# Editing a minibinder against a HicB-like antitoxin

The target was a HicB-like antitoxin domain-containing protein from Alphaproteobacteria.

Target sequence: MDKETRRYVAVIMKEPDAPYLATVPDLGAMFTLGDTAEEAKANLPDAIETYLDGMGTDGRSLPEPRSRKAVLAHIEEPVVEDYVIEIDVAPETEPSLTNRNSFRR

Starting 66-residue binder: RRVMTADDVRAEAERILGEPDSGVSEKELRTFIALNRRSAKAPDVSEEDRRFFQAAAAELERRLQQ

Computed backbone of the complex, before any changes:
Amino acid sequence: MDKETRRYVAVIMKEPDAPYLATVPDLGAMFTLGDTAEEAKANLPDAIETYLDGMGTDGRSLPEPRSRKAVLAHIEEPVVEDYVIEIDVAPETEPSLTNRNSFRR
Amino acid sequence: RRVMTADDVRAEAERILGEPDSGVSEKELRTFIALNRRSAKAPDVSEEDRRFFQAAAAELERRLQQ
Repeated sequence: MDKETRRYVAVIMKEPDAPYLATVPDLGAMFTLGDTAEEAKANLPDAIETYLDGMGTDGRSLPEPRSRKAVLAHIEEPVVEDYVIEIDVAPETEPSLTNRNSFRR
Repeated sequence: RRVMTADDVRAEAERILGEPDSGVSEKELRTFIALNRRSAKAPDVSEEDRRFFQAAAAELERRLQQ
């Protein structure tokens, strides 16, 4: 486990008479829709990339990930699948300490 | 098929709620009820946005039940 990799829980939900909905609850309000679970899941990487691009542009940092148990505890919708996604922290879009400045002392 | 951000969800809710006869299907209403409810629970959504999403979900639900 690298300190530059964070692990988030993704969920795919299905309510009656609605499409499949996939999201990563810790990453805020971004979603994919599909007629099947596989379709919603397949589209989630694009949604994640869009979210990360906006976050980097705004100078916000990634939210702290919660455990699977914590994430699922607040989901009332029927969950079809939950799984782990891994996000590499992009050093160029965050305040970088890759070269520590002696002035910090 | 679709990727939706919070801005997309808000824009569509405003469009639907701004037109009482928008021609929106029951399936579309249920879709945006679910999306607005989920958006309201996002961990980094502002209090202002949370209130919007909660209100929009409630109004969309009222439309569904009429």

Every structure and outcome here reflects a computed view of the interface, not a laboratory measurement.

## Trial 1

Changing binder Met4 to Phe, Leu29 to Ile, Arg38 to Tyr and Ser39 to Ala was predicted to be deleterious. In the second helix, Tyr38 still lay against target Met13 and Phe31 and added Leu21, but could not keep arginine's salt bridge to target Glu77. Binder Lys41 picked up that partner, and Phe4 gained target Leu33. The lost Arg38 charge may have mattered, although no edit was isolated.

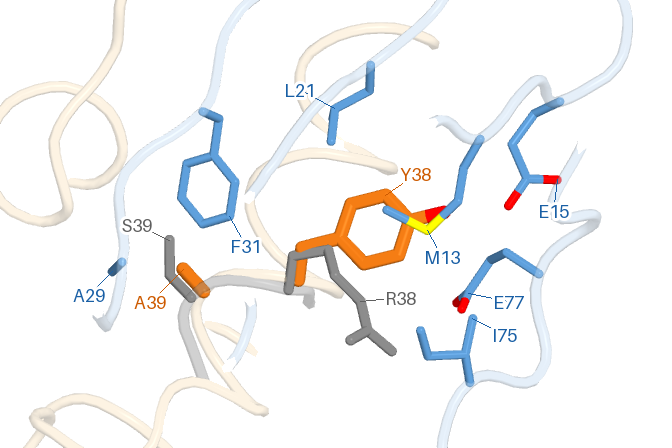
Arg38 to Tyr and Ser39 to Ala near target Met13, Phe31 and Glu77, with old side chains gray, new ones orange and target residues blue. In every panel, a dashed line is a polar contact in that particular model; the text counts only contacts that most of the models share.

## Trial 2

Alone, Met4 to Phe was predicted to be strongly deleterious. This strand position lost its backbone hydrogen bond to target Phe31 as the binder adopted another pose, placing the ring against target Gly54, Met55 and Asp58. Phe4 had kept that bond in trial 1, so a simple clash seemed an insufficient explanation.

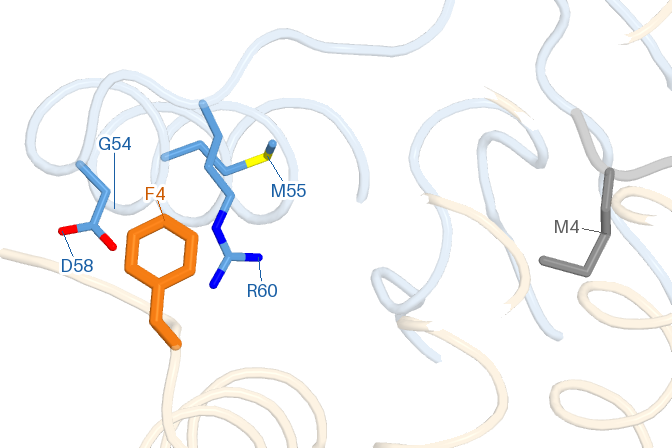
Met4 to Phe near target Gly54, Met55 and Asp58, with the old binder overlaid on the new pose.

## Trial 3

Arg1 to Val, Arg2 to Leu, Met4 to Leu and Asp44 to Leu were together predicted to be neutral. Both new strand leucines preserved the backbone pairing with target Leu33 and Phe31. Loop residue Leu44 reached target Pro63, while binder Arg38 lost target Met13. The starting design remained the reference.

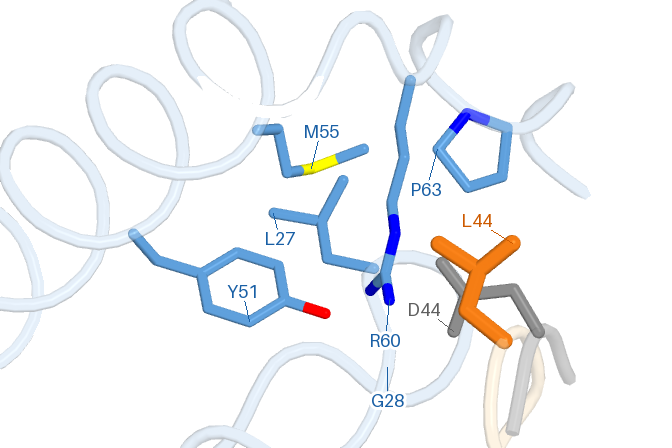
Asp44 to Leu near target Gly28, Tyr51 and Pro63.

## Trial 4

The prediction for Arg30 to Gln with Leu35 to Met was strongly deleterious. Both sat in the second helix. Gln30 gave up target Asp17, and in a changed pose Met35 met target Met13 and Pro25 instead of the hydrophobic patch of Leu21, Phe31 and Leu33. Either lost anchor could have been responsible.

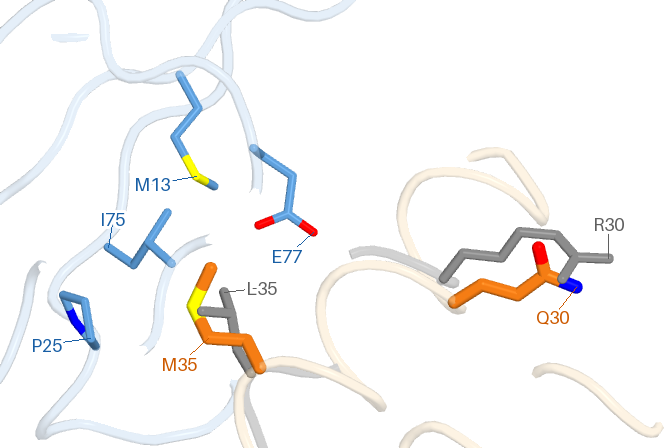
Leu35 to Met and Arg30 to Gln, with target Met13 and Pro25 and the old binder overlaid on the new pose.

## Trial 5

Arg2 to Glu with Val3 to Pro was predicted to be highly deleterious. The strand lost its backbone bond to target Leu33 and its contact with Ala47, moving beside target Ser61. Proline lacks an amide hydrogen and fits strands poorly, making it a plausible but unproven cause.

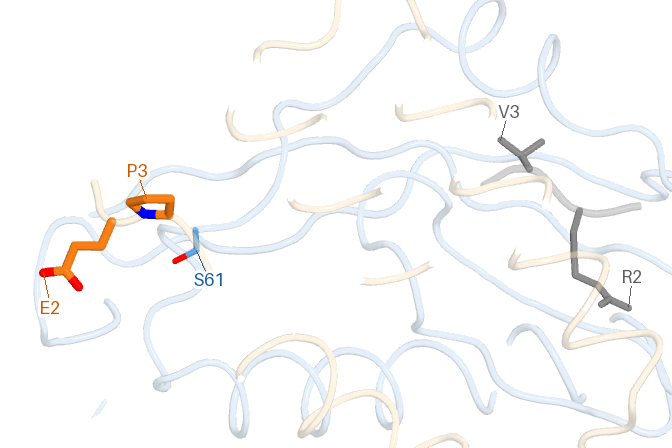
Arg2 to Glu and Val3 to Pro near target Ser61, with the old binder overlaid on the new pose.

## Trial 6

Combining Arg1 to Lys and Val3 to Ala was predicted to be markedly deleterious. The pose changed: Ala3 did not hold valine's contact with target Ala47, and Lys1 grazed target Glu94 rather than Leu33. Removing a strand-favoring, beta-branched side chain may have destabilized the pairing.

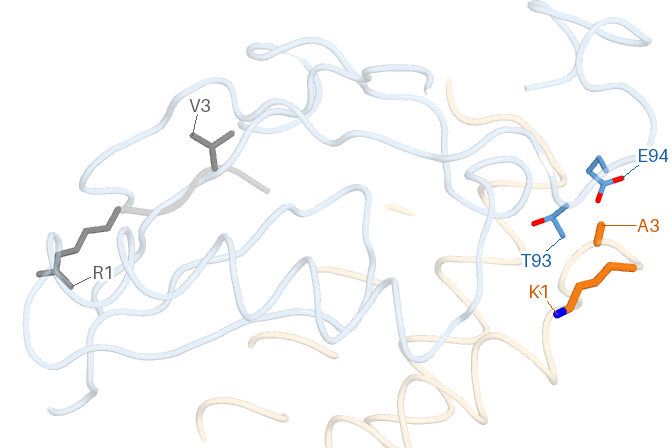
Arg1 to Lys and Val3 to Ala, with target Thr93 and Glu94 and the old binder overlaid on the new pose.

## Trial 7

Val9 to Asp plus Arg38 to Met was predicted to be severely deleterious. The binder could not be placed reliably. Val9, in the first helix, had covered target Phe31, where a carboxylate would be costly to bury, and methionine could not replace the salt bridge to target Glu77. Both explanations remained inferences.

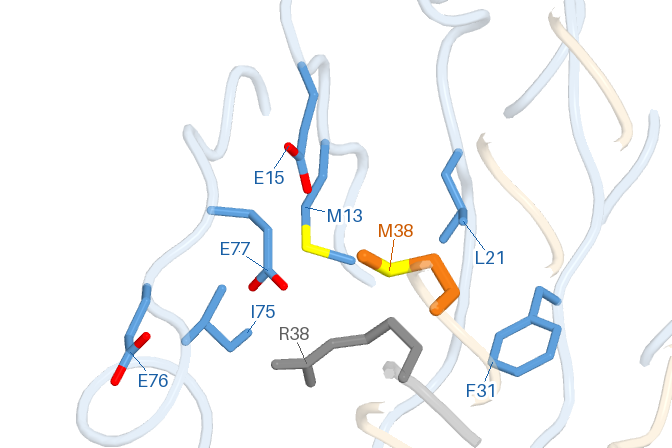
Arg38 to Met with target Met13, Phe31 and Glu77.

## Trial 8

Val3 to Thr and Ala34 to Met were jointly predicted to be beneficial. Threonine kept the branched shape and the contact with target Ala47 while adding Thr32. In the second helix, Met34 settled against target Leu21, which alanine had only brushed. These gains apparently outweighed binder Ser39 leaving target Phe31, and this design became the reference.

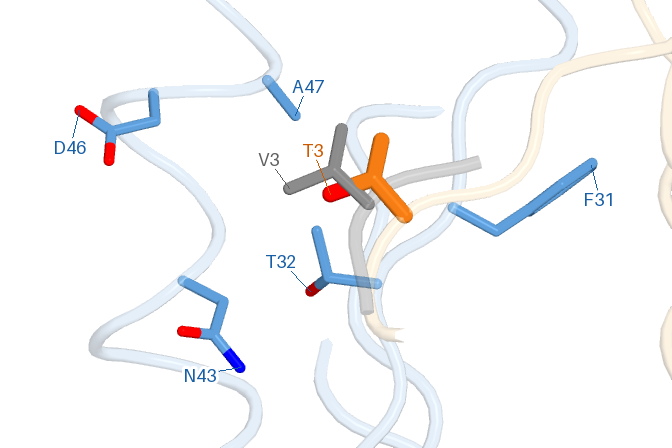
Val3 to Thr near target Thr32, Asn43 and Ala47.

## Trial 9

The single edit Arg1 to Ser was predicted to be beneficial. At the binder's N-terminus, arginine had merely skimmed target Leu33, whereas serine hydrogen-bonded to target Asn43. A short polar side chain probably suited this spot better. Ser1 joined the reference.

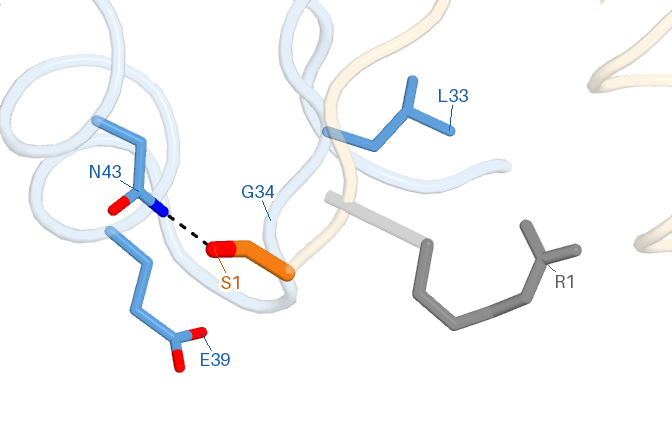
Arg1 to Ser near target Glu39 and Asn43, with the old binder overlaid on the new pose.

## Trial 10

A deleterious effect was predicted for Arg2 to Tyr, Lys27 to Met, Lys41 to Leu and Asp44 to Glu. Tyr2 kept its strand pairing, and Glu44 retained aspartate's hydrogen bonds to target Ala29 and Tyr51. However, Met27 loosened from target Pro19, and Leu41 could not donate lysine's hydrogen bond to the backbone of target His74. Those second-helix losses were the likelier causes.

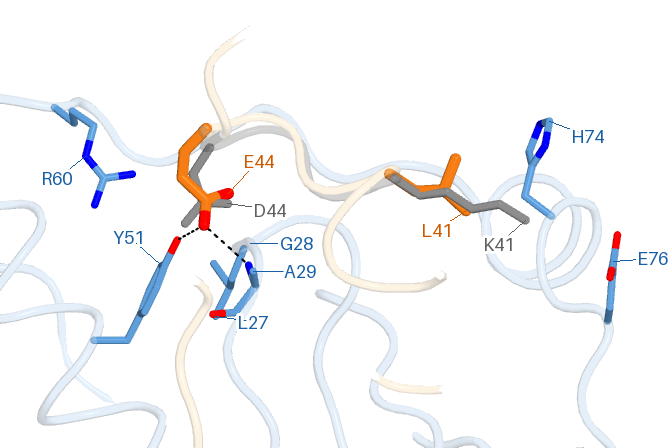
Asp44 to Glu and Lys41 to Leu near target Tyr51, Arg60 and His74.

## Trial 11

Arg2 to Ile was predicted to be neutral. The bond to target Leu33 ran between backbones and survived, suggesting that this position did not need arginine's charge. The reference kept Arg2.

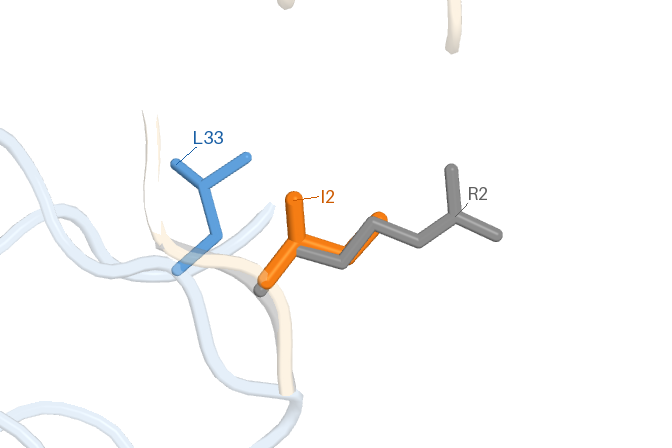
Arg2 to Ile beside target Leu33.

## Trial 12

Together, Thr5 to Glu, Gly23 to Glu, Glu26 to Asp and Lys27 to Tyr were predicted to be beneficial. Strand residue Glu5 came to rest against target Tyr51, while Glu23 stayed clear of the target. Shortening binder residue 26 removed a close like-charge approach to target Asp17, and Tyr27 covered target Asp17 and Ala18 as well as Pro19. Credit could not be divided, and all four edits entered the reference.

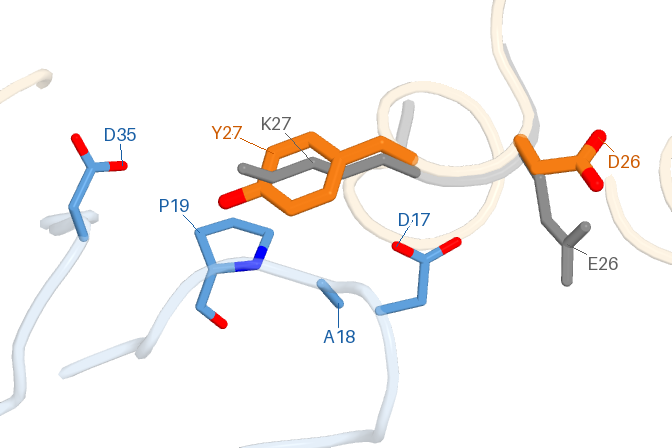
Lys27 to Tyr and Glu26 to Asp near target Asp17, Ala18 and Pro19.

## Trial 13

For Arg38 to Lys, the prediction was neutral. Lysine preserved the contacts with target Met13 and Phe31 and the Glu77 salt bridge, though the His74 hydrogen bond and some neighboring contacts disappeared. A long chain ending in a positive charge seemed sufficient. Arg38 was retained.

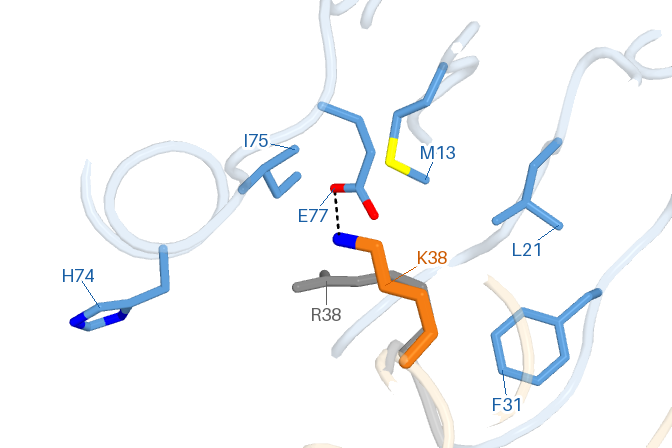
Arg38 to Lys near target Met13, Phe31, His74 and Glu77.

## Trial 14

Tyr27 to Arg was predicted to have a neutral effect. Arginine covered the same target loop, Asp17 to Pro19, and added a salt bridge to target Asp35, while binder Arg38 lost some contact with target Glu77. Covering the loop may have mattered more than charge. Tyr27 stayed.

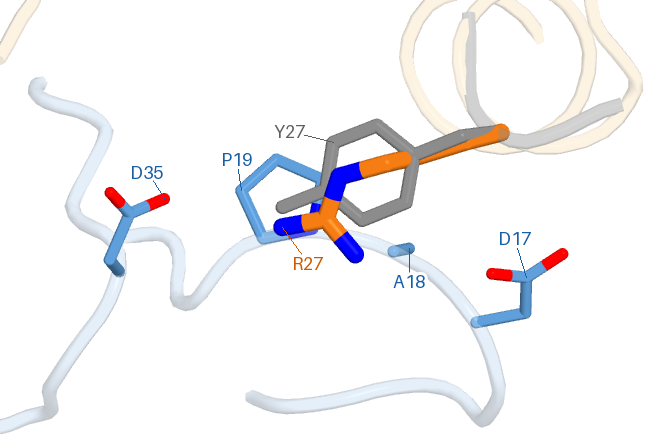
Tyr27 to Arg near target Asp17, Pro19 and Asp35.

## Trial 15

Arg30 to Trp with Leu35 to Ala was predicted to be strongly deleterious. Tryptophan spread over target Glu15, Asp17 and Ala18 but forfeited the Asp17 salt bridge. Alanine reached only Phe31 of the target's hydrophobic patch, and the strand bond from binder Arg2 to target Leu33 broke. The extra loop coverage apparently could not compensate.

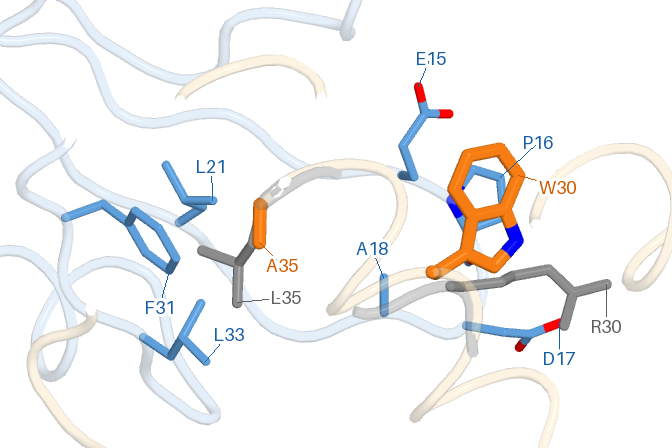
Arg30 to Trp and Leu35 to Ala near target Asp17, Leu21, Phe31 and Leu33.

## Trial 16

On its own, Leu35 to Lys was predicted to be highly deleterious. Lysine kept target Phe31 but lost Leu21 and Leu33, and binder Glu5 and Ala6 lost their contacts with target Tyr51 and Ala29. Like the methionine and alanine variants, this suggested that the patch needed leucine's branched, nonpolar shape.

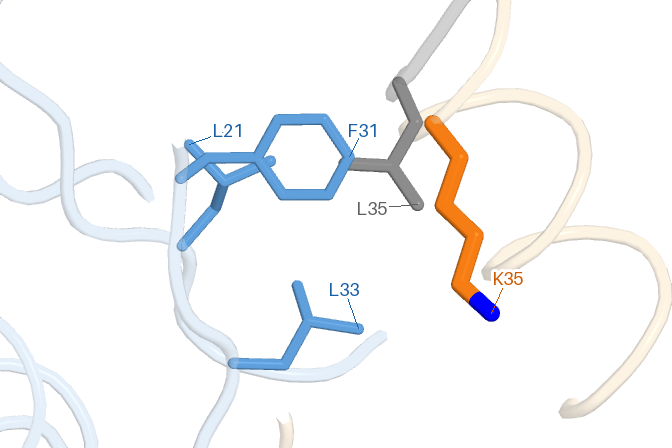
Leu35 to Lys near target Leu21, Phe31 and Leu33.

## The final design

The best design came from trial 12 and carried the edits of trials 8, 9 and 12. It was predicted to be far better than the start, with a confidently modelled interface.

Final sequence: SRTMEADDVRAEAERILGEPDSEVSDYELRTFIMLNRRSAKAPDVSEEDRRFFQAAAAELERRLQQ

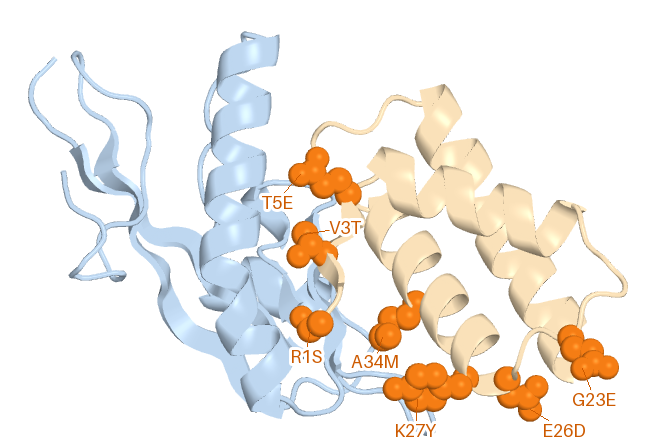
The final complex, with the target pale blue, the binder pale orange and side chains that differ from the start as orange spheres.

## What the predictions favored

The predictions favored backbone pairing of binder residues 2, 4 and 6 with target Leu33, Phe31 and Ala29. Small, polar Ser1 suited target Asn43, and branched Thr3 fitted against target Thr32 and Ala47, while position 2 tolerated isoleucine.

The target's Leu21, Phe31 and Leu33 patch favored nonpolar cover from binder Val9, Met34 and especially Leu35. Around it, the best design paired binder Arg30, Arg38 and Lys41 with target Asp17, Glu77 and Glu76, and binder Asp44 with target Arg60. Lysine also served at 38, and either tyrosine or arginine at 27 covered the target's Pro19 loop.

The clearest edits to avoid were lysine at 35 and phenylalanine at 4. Proline or alanine at 3, aspartate at 9 and loss of positive charge at 30, 38 or 41 also appeared in poorer designs, but only alongside other edits.